The binder covers a mainly helical face of a bacterial DUF4864 domain-containing protein, along with neighbouring loops and strands. This surface mixes exposed leucines and a tyrosine with acidic and basic side chains.

Target sequence: MPTSSDSLPAPSPDWSPEDVVRLQVDALGDNDAPHADAGIEAAFRFASPANKRATGPLERFRLLFETEAYGPMLDHDGARYSAVQQTDTQARMGVMLSTESGSVGYVFRLSKQTQAPYQDCWMTDGVRRVPVSSISA

Starting binder, 76 residues: RRRYRYKLSEEEKSQLERLFAKSPDEIVRYARENPDKMSNKQLLAILNYLMERGNAEHIEVMWELIEKKNGGKLLQ

Computed backbone of the complex, before any changes:
Amino acid sequence: MPTSSDSLPAPSPDWSPEDVVRLQVDALGDNDAPHADAGIEAAFRFASPANKRATGPLERFRLLFETEAYGPMLDHDGARYSAVQQTDTQARMGVMLSTESGSVGYVFRLSKQTQAPYQDCWMTDGVRRVPVSSISA
Amino acid sequence: RRRYRYKLSEEEKSQLERLFAKSPDEIVRYARENPDKMSNKQLLAILNYLMERGNAEHIEVMWELIEKKNGGKLLQ
């Protein structure tokens, strides 16, 4: 088997924006499999270059999950998803997570990349915590 | 078993609520001028707040403050 990093999901032109959101949320829900903070690493792999400029490198990105905004995503108890709203190049998708403290809502914003190395890949530009009433299941 | 501890005390929350009434520029200035009055968790909360309401300069200054408070290392 390759290293644990080689087995994590990664950007591909074959993933829809919906796939990108689900892959990240699933990985964060089992954050320490196959290794410590593998979920956070997977989410960082899908962060767009623009997003990475504000949140990276991975060491910085990891710290964002030590906030009340992002912390609930780690090892959550389940997710429900809104329909994706998209154009050819932009997408948004709501996520309602079940956590120990109740339901928490997020909106993922994504864009389709136009330049190497991620040409035609949907990647995450940002994730914002929102009131759960804002999310249509 | 979550190893990440992200909850703020009531005093920390109250301080942040008062601070967030100010502009992004004022928030960053306060954090720069009062390093001993801000916990690591509060600095991270300010950073997260500014990711939604500030600009790239605000964000980078907050990263610098977080790193300086920890002797050039990010939090564990």
């Amino acid at each position: 088997m390759p290293t644990s990093s080689d087995s994590l999901p990664a950007p591909s032109p074959d993933w829809s924006p919906e796939d990108v959101v689900r892959l990240q949320v699933d990985a964060l829900g089992d954050n320490d499999a196959p290794h410590a903070d593998a979920g956070i690493e997977a989410a960082f792999r899908f962060a767009s270059p623009a997003n990475k400029r504000a949140t990276g490198p991975l060491e910085r990105f990891r710290l964002l999950f030590e906030t009340e905004a992002y912390g609930p995503m780690l090892d959550h108890d389940g997710a429900r998803y809104s329909a994706v709203q998209q154009t050819d190049t932009q997408a948004r998708m709501g996520v309602m997570l079940s956590t120990e403290s109740g339901s928490v809502g997020y909106v993922f914003r994504l864009s389709k990349q136009t330049q190497a190395p991620y040409q035609d890949c949907w990647m995450t530009d940002g994730v914002r915590r929102v009131p759960v009433s804002s999310i249509s299941a | 078993r979550r190893r990440y501890r992200y909850k703020l005390s009531e005093e920390e929350k109250s301080q942040l609520e008062r601070l967030f009434a100010k502009s992004p520029d004022e928030i960053v200035r306060y954090a720069r001028e009062n390093p001993d009055k801000m916990s690591n968790k509060q600095l991270l909360a300010i950073l997260n707040y500014l990711m939604e309401r500030g600009n790239a300069e605000h964000i980078e200054v907050m990263w610098e403050l977080i790193e300086k408070k920890n002797g050039g290392k990010l939090l564990q």

All structures described here, and every gain, loss or lack of change in binding, are computed rather than measured. Each trial makes replacements in the binder and is compared with the reference, the best design up to that point.

## Trial 1: Arg5 and Ile59

Arginine 5 to proline, in the binder's N-terminal loop, accompanies isoleucine 59 to valine, in helix 4. The old residues graze target Glu66 and Ala54, respectively. The pair is predicted to improve binding and joins the reference. Both contacts stay faint and do not explain the gain, though proline may stiffen the loop.

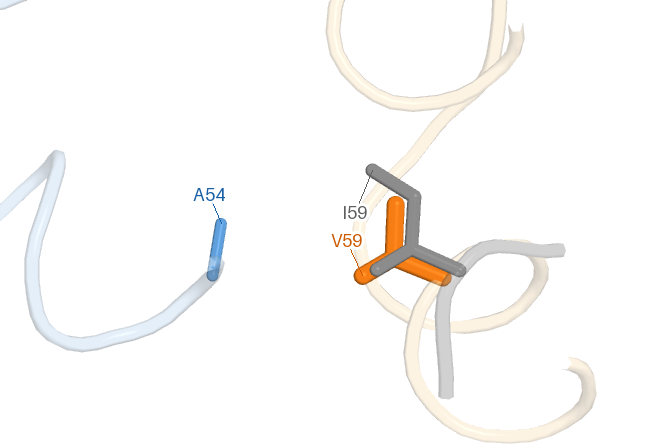
Isoleucine 59 to valine beside target Ala54, with the old side chain gray, the new one orange and the target blue. Here and below, any dashes link polar atoms that lie close in one sampled model; the text follows the consensus of the predictions, so the two can differ.

## Trial 2: Lys13, Asn48 and Val59

The replacements are lysine 13 to phenylalanine, asparagine 48 to phenylalanine and valine 59 to lysine. Lys13, in helix 1, forms a salt bridge with target Glu68; Asn48, in helix 3, brushes target Ala69 and Tyr70; Val59 grazes target Ala54. The predicted effect is strongly negative. Phe48 settles against Ala69 and Tyr70, but Phe13 and Lys59 find no lasting partner, and binder Leu75 leaves target Leu63. The broken salt bridge is a plausible cause, though no replacement is isolated.

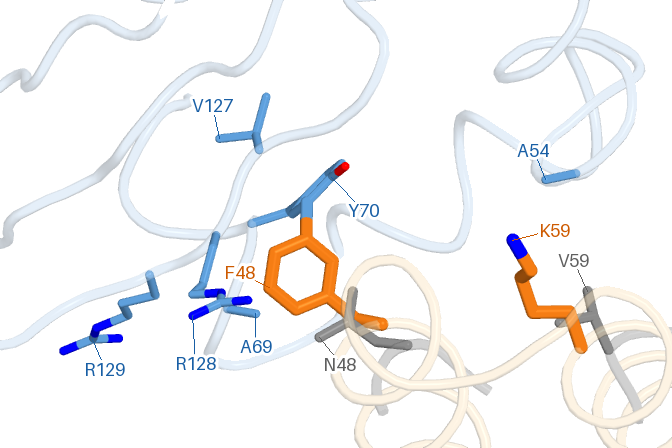
Asparagine 48 to phenylalanine and valine 59 to lysine, with target Ala54, Ala69, Tyr70 and Val127 to Arg129.

## Trial 3: Tyr4

Tyrosine 4 to leucine alters a loop residue that hydrogen-bonds to target Asp37 and lies against it and target Ile40, Arg62, Glu66 and Leu74. The variant comes out far behind in the prediction. Leucine reaches only Glu66, and binder Leu44 loses target Leu63. Hydrophobicity alone seems a poor substitute for a broad ring tipped with a hydroxyl.

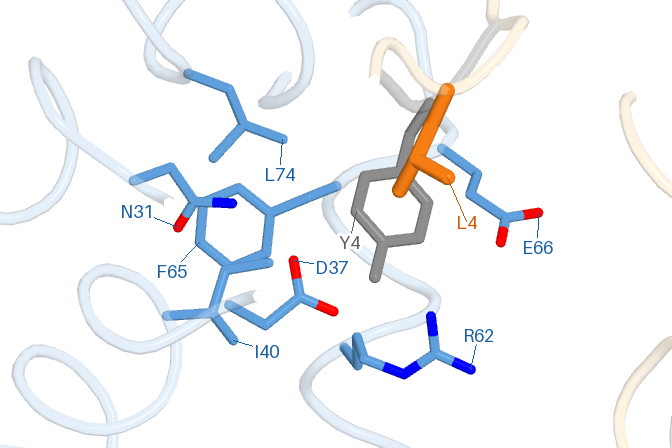
Tyrosine 4 to leucine, with target residues including Asp37, Ile40, Arg62, Glu66 and Leu74.

## Trial 4: Lys7

Lysine 7 to glutamate reverses the charge of a loop residue hydrogen-bonded to target Ser101. Predicted binding is essentially unchanged, and the reference stands. Glu7 merely skims target Glu68, so the lost hydrogen bond is probably worth little, as is common where water competes for both partners.

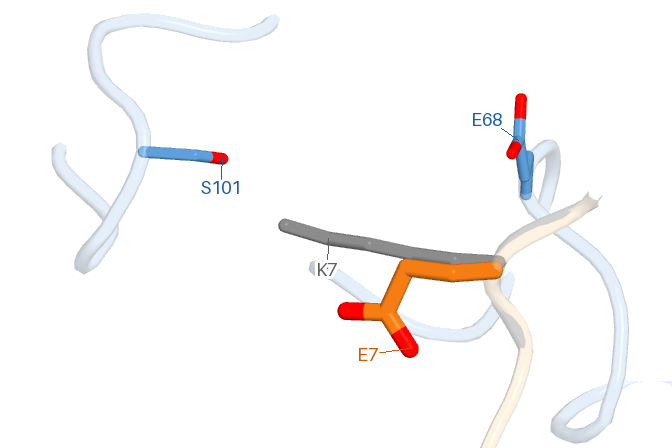
Lysine 7 to glutamate, with target Glu68 and Ser101.

## Trial 5: Tyr4 and Lys13

Tyrosine 4 to serine comes with lysine 13 to arginine. Tyr4 spans the patch around target Asp37, while Lys13 pairs with target Glu68. Together they are predicted to diminish binding sharply. Arg13 keeps the salt bridge and binder Arg2 gains one with Asp37, but Ser4 holds nothing steadily and binder Leu44 again loses target Leu63. Given trial 3, the missing ring is the likelier cause.

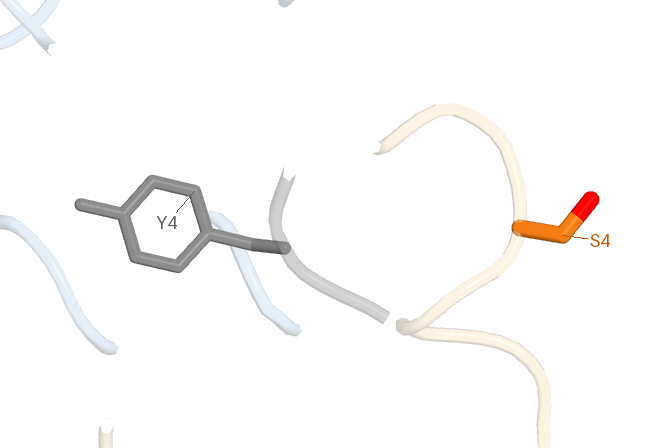
Tyrosine 4 to serine, with the old binder laid onto the new pose and no target residue near enough to draw.

## Trial 6: Trp63

Tryptophan 63 to phenylalanine changes a helix 4 residue that rests on target Arg60 and Leu64 and hydrogen-bonds to the backbone of target Ala54. In the prediction, the variant scores far below the reference. It cannot be placed reliably on the target. Phenylalanine lacks both the indole NH and some of the ring surface, and either loss could matter.

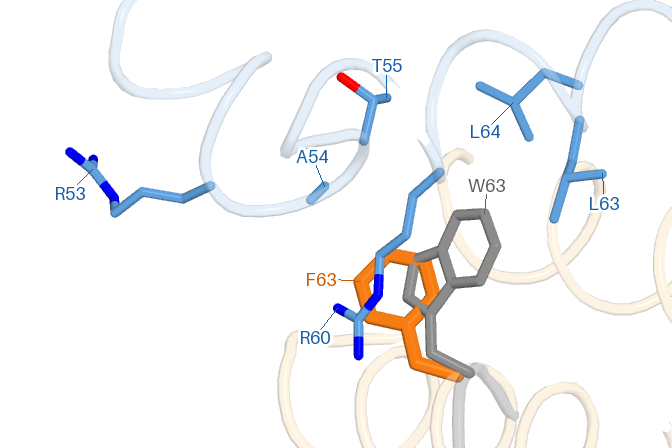
Tryptophan 63 to phenylalanine, laid onto the earlier pose, with target Arg53 to Thr55, Arg60, Leu63 and Leu64.

## Trial 7: Tyr6 and Leu44

Tyrosine 6 to isoleucine is combined with leucine 44 to glutamate. Tyr6, in the loop, lies across target Glu66, Thr67, Glu68, Gly71 and Pro72; Leu44, in helix 3, meets target Leu63. The combination is predicted to impair binding severely. No dependable binding position emerges. Losing a flat ring or putting a charge against a leucine could each be responsible.

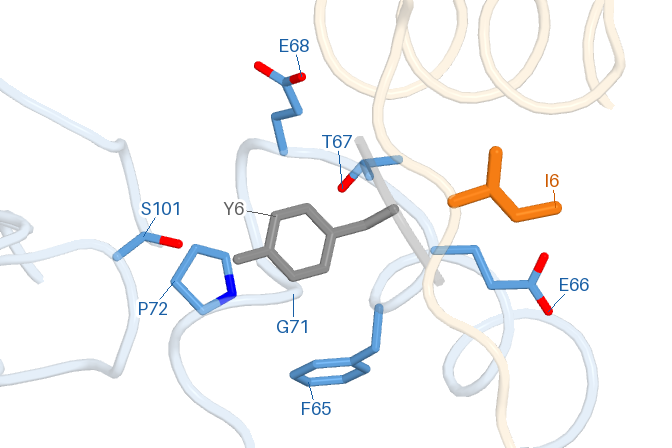
Tyrosine 6 to isoleucine, laid onto the earlier pose, with target Phe65 to Glu68, Gly71, Pro72 and Ser101.

## Trial 8: Glu52

Glutamate 52 to glutamine neutralizes a helix 3 residue in only glancing contact with target Arg109. This replacement is predicted to boost binding and is carried forward. Gln52 hydrogen-bonds to target Tyr70. The amide can donate as well as accept hydrogen bonds and sheds water more easily than a carboxylate, which may suit this spot.

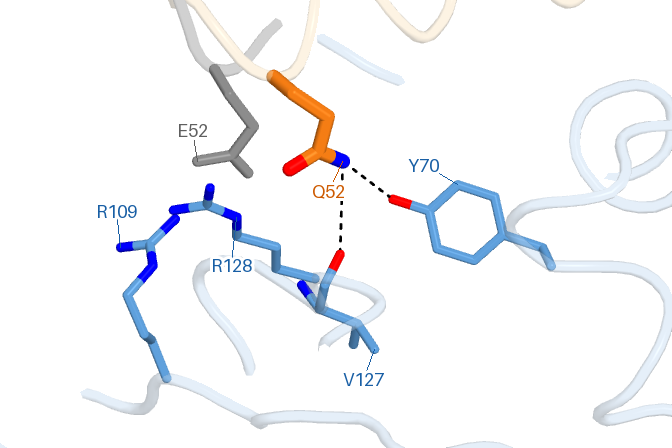
Glutamate 52 to glutamine, with target Tyr70, Arg109, Val127 and Arg128.

## Trial 9: Met51

Methionine 51 to glutamine affects a helix 3 side chain nestled against target Thr55 and Leu64. The predicted effect is negative. Gln51 hydrogen-bonds to the backbone of target Ala54, but methionine's packing is gone, and binder Trp63 loses Leu64 too. The new bond apparently does not repay the lost nonpolar contact.

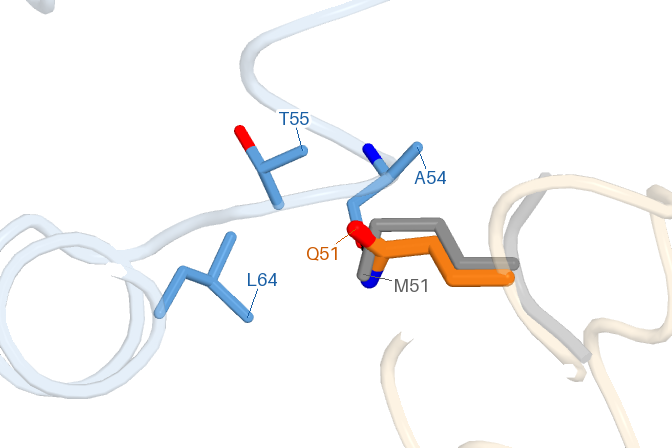
Methionine 51 to glutamine, with target Ala54, Thr55 and Leu64.

## Trial 10: Glu60

Glutamate 60 to alanine shortens a helix 4 residue that forms a salt bridge with target Arg60. The variant comes out behind in the prediction. Ala60 has no stable contact, binder Gln52 loses its bond to target Tyr70, and binder Trp63 slips off target Leu63. Binder Arg53 also approaches the like-charged target Arg128. The cost may lie in these wider changes as well as in the missing salt bridge.

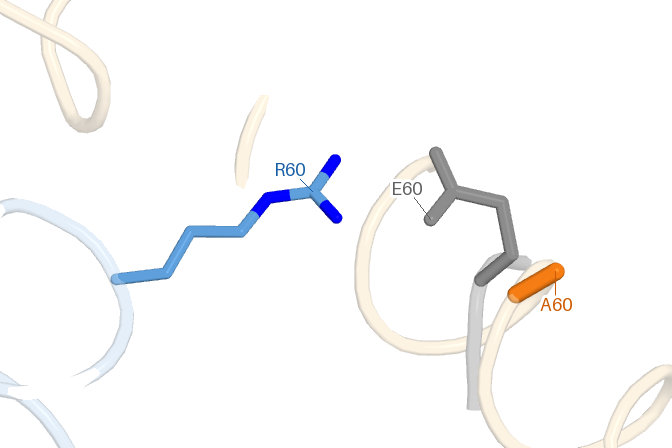
Glutamate 60 to alanine, with target Arg60.

## Trial 11: Trp63

Tryptophan 63 to phenylalanine is tried on the reference that carries Gln52, where the indole lies against target Arg60, Leu63 and Leu64. It is predicted to diminish binding greatly. Once more the binder finds no convincing position. Since this reference shows no indole hydrogen bond, the size and shape of the ring probably matter in their own right.

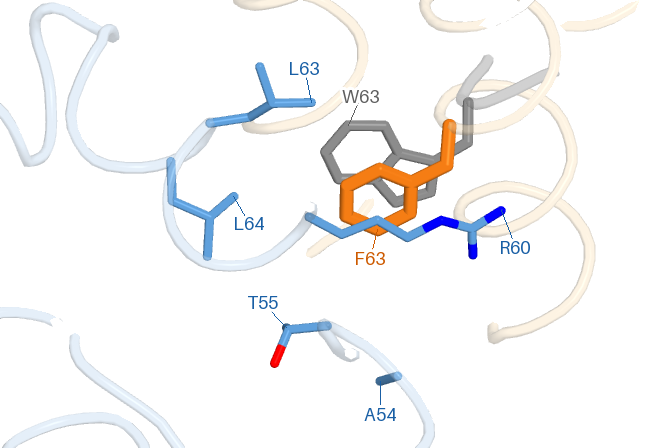
Tryptophan 63 to phenylalanine, with target Ala54, Thr55, Arg60, Leu63 and Leu64.

## Trial 12: Arg3

Arginine 3 to phenylalanine replaces a loop residue salt-bridged to target Asp32 and Asp37. The modelled result is a large drop in binding. Phe3 only brushes target Glu66, and the binder shifts: its Tyr4 leaves Asp37 and its Arg2 loses the backbone of target Gly71. New contacts by binder Leu44, Gln52 and Trp63 do not compensate. In this arrangement, the arginine appears to pin the loop to the acidic patch.

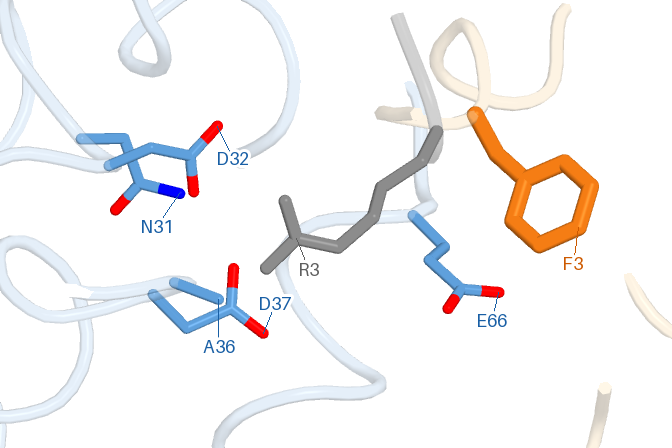
Arginine 3 to phenylalanine, with target Asn31, Asp32, Ala36, Asp37 and Glu66.

## Trial 13: Arg2

Arginine 2 to serine trims a residue that hydrogen-bonds to the backbone of target Gly71 and leans on target Leu74. In the prediction, the variant scores level with the reference, which is retained. Ser2 scarcely meets Leu74 and Asp75 of the target, but binder Arg1 now forms a salt bridge with target Asp77 and contacts target Glu100. The neighbouring arginine may make up the loss.

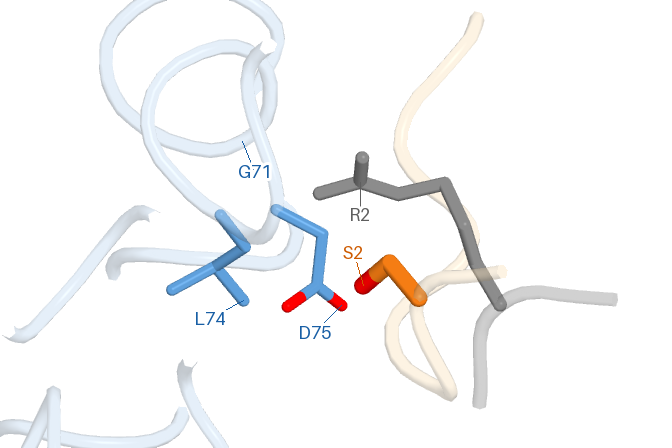
Arginine 2 to serine, with target Gly71, Leu74 and Asp75.

## Trial 14: Tyr6

Tyrosine 6 to tryptophan enlarges the ring lying over target Glu66 to Glu68, Gly71 and Pro72. This is predicted to impair binding heavily. Trp6 keeps these contacts except Pro72. Binder Tyr4 gains a hydrogen bond to target Glu100, but binder Arg2 loses its bond to Gly71 and binder Arg3 its salt bridges. The bulkier ring seems to disturb the whole loop.

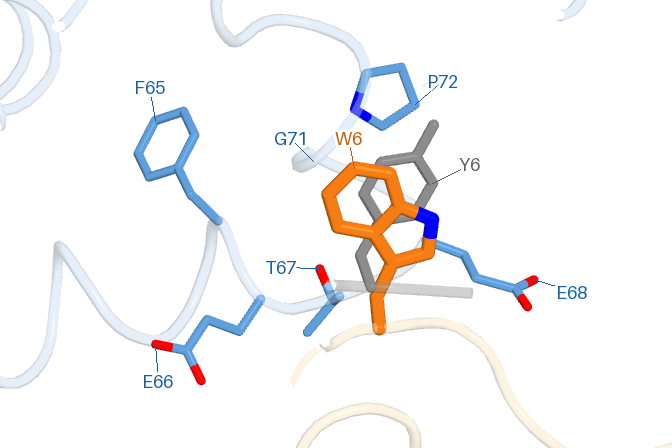
Tyrosine 6 to tryptophan, with target Phe65 to Glu68, Gly71 and Pro72.

## Trial 15: Glu67

Glutamate 67 to tyrosine changes a helix 4 residue that forms a salt bridge with target Arg60. The predicted effect is markedly negative. The variant's placement is too uncertain to read contacts from. A carboxylate probably complements the arginine here in a way that a large neutral ring cannot.

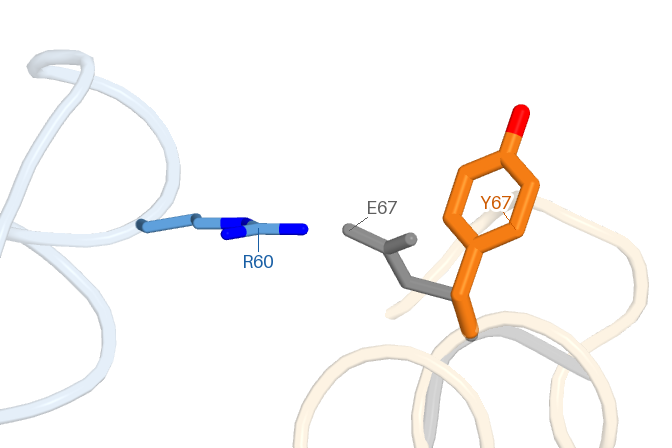
Glutamate 67 to tyrosine, laid onto the earlier pose, with target Arg60.

## Trial 16: Lys7, Met51 and Ala56

This trial combines lysine 7 to glutamate, methionine 51 to tyrosine and alanine 56 to asparagine. Lys7 bonds to target Ser101, Met51 rests on target Thr55 and Leu64, and Ala56, in helix 4, has no persistent contact. The variant comes out ahead in the prediction and becomes the reference.

Tyr51 hydrogen-bonds to target Asn51 and fits against it and target Thr55, Tyr70 and Gly126. Asn56 meets target Ala54, and Glu7 lies against target Glu68 despite their like charges. The binder shifts, bringing its Tyr4 onto target Thr67, Glu68 and Gly71, while its Arg2 and Arg3 give up their hydrogen bond and salt bridges. Tyr51 may help by offering both packing and a polar bond. Glu7 alone was neutral earlier, but the credit cannot be divided with certainty.

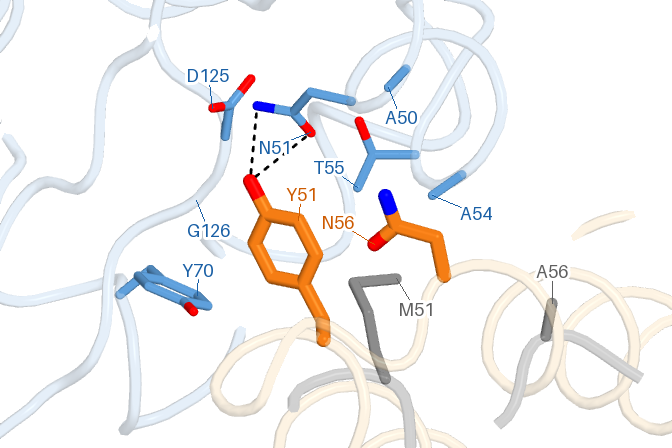
Methionine 51 to tyrosine and alanine 56 to asparagine, with target Ala50, Asn51, Ala54, Thr55, Tyr70, Asp125 and Gly126.

## Trial 17: Glu60

Glutamate 60 to alanine is tested in the shifted arrangement, where the glutamate lightly touches target Arg53 and Ala54. The predicted effect is neutral, and the reference is kept. Ala60 makes no lasting contact. Unlike in trial 10, there is no salt bridge to lose, which suggests that this residue's value depends on how the binder sits.

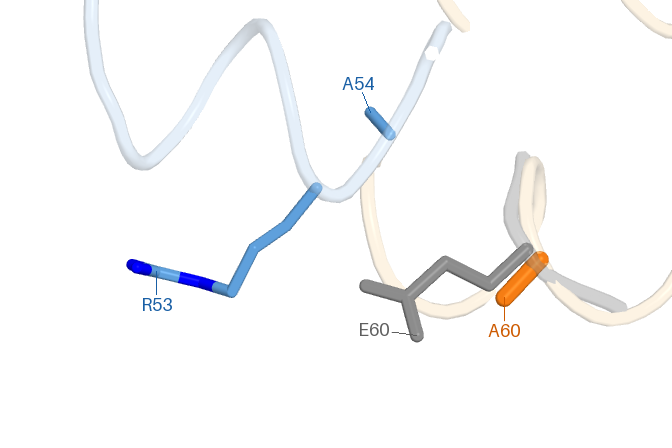
Glutamate 60 to alanine, with target Arg53 and Ala54.

## Trial 18: Ser14

Serine 14 to alanine changes a helix 1 residue with no sustained target contact. Predicted binding stays about the same, so the reference stands. Alanine does not engage the target either, consistent with a position outside the interface.

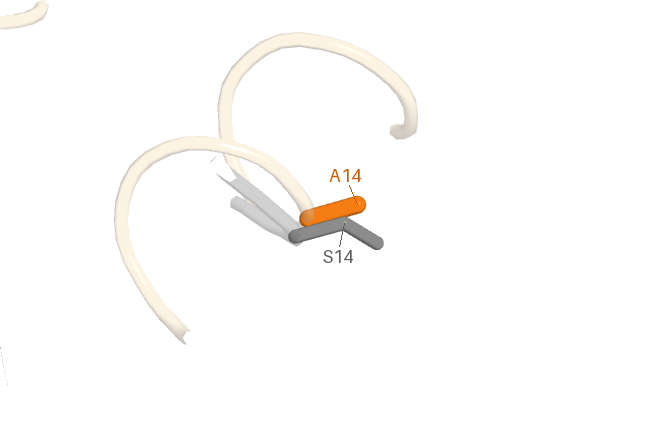
Serine 14 to alanine, with no target residue close enough to draw.

## What the target wants

The best design overall is the reference from trial 16, carrying Pro5, Glu7, Tyr51, Gln52, Asn56 and Val59. Its interface is modelled with confidence, and it is predicted to bind far better than the starting design.

Final binder: RRRYPYELSEEEKSQLERLFAKSPDEIVRYARENPDKMSNKQLLAILNYLYQRGNNEHVEVMWELIEKKNGGKLLQ

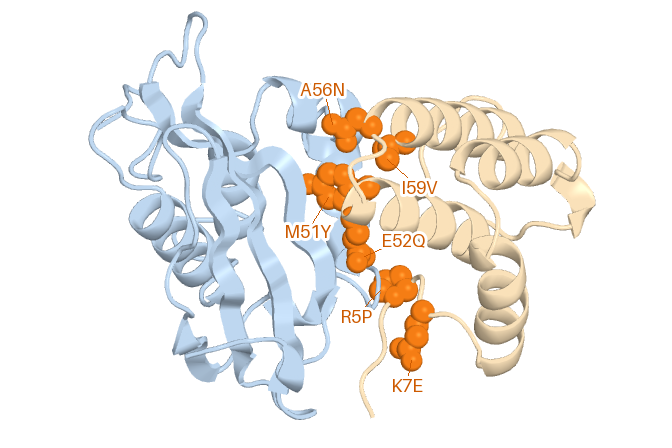
The final complex, with the target pale blue, the binder pale orange and side chains that differ from the start as orange spheres.

On helix 4, the predictions favor tryptophan at binder position 63, covering target Arg60, Leu63 and Leu64 and bonding to the Ala54 backbone, and glutamate at 67, paired with target Arg60. Binder Leu74 and Leu75 extend the nonpolar cover over target Leu63.

On helix 3, they favor a side chain with substantial packing surface at 51, tyrosine in the best design, and a neutral amide at 52, which ends up against target Tyr70 and Arg128 and bonded to the Arg129 backbone.

Near the N-terminus, they favor tyrosines at binder positions 4 and 6, which finally lie along target Glu66 to Pro72. Every design carried forward also keeps a positive charge at 13, facing target Glu68. Arg3 appears valuable while it reaches the target's aspartates, although the best design does without those salt bridges. Binder positions 2, 7 and 14 tolerate the single replacements tried, as does 60 when it has no salt bridge.

The predictions argue against shrinking Tyr4 or Trp63, enlarging Tyr6, putting an aromatic ring in place of a charge that holds a salt bridge, and giving up packing at 51 for a hydrogen bond alone.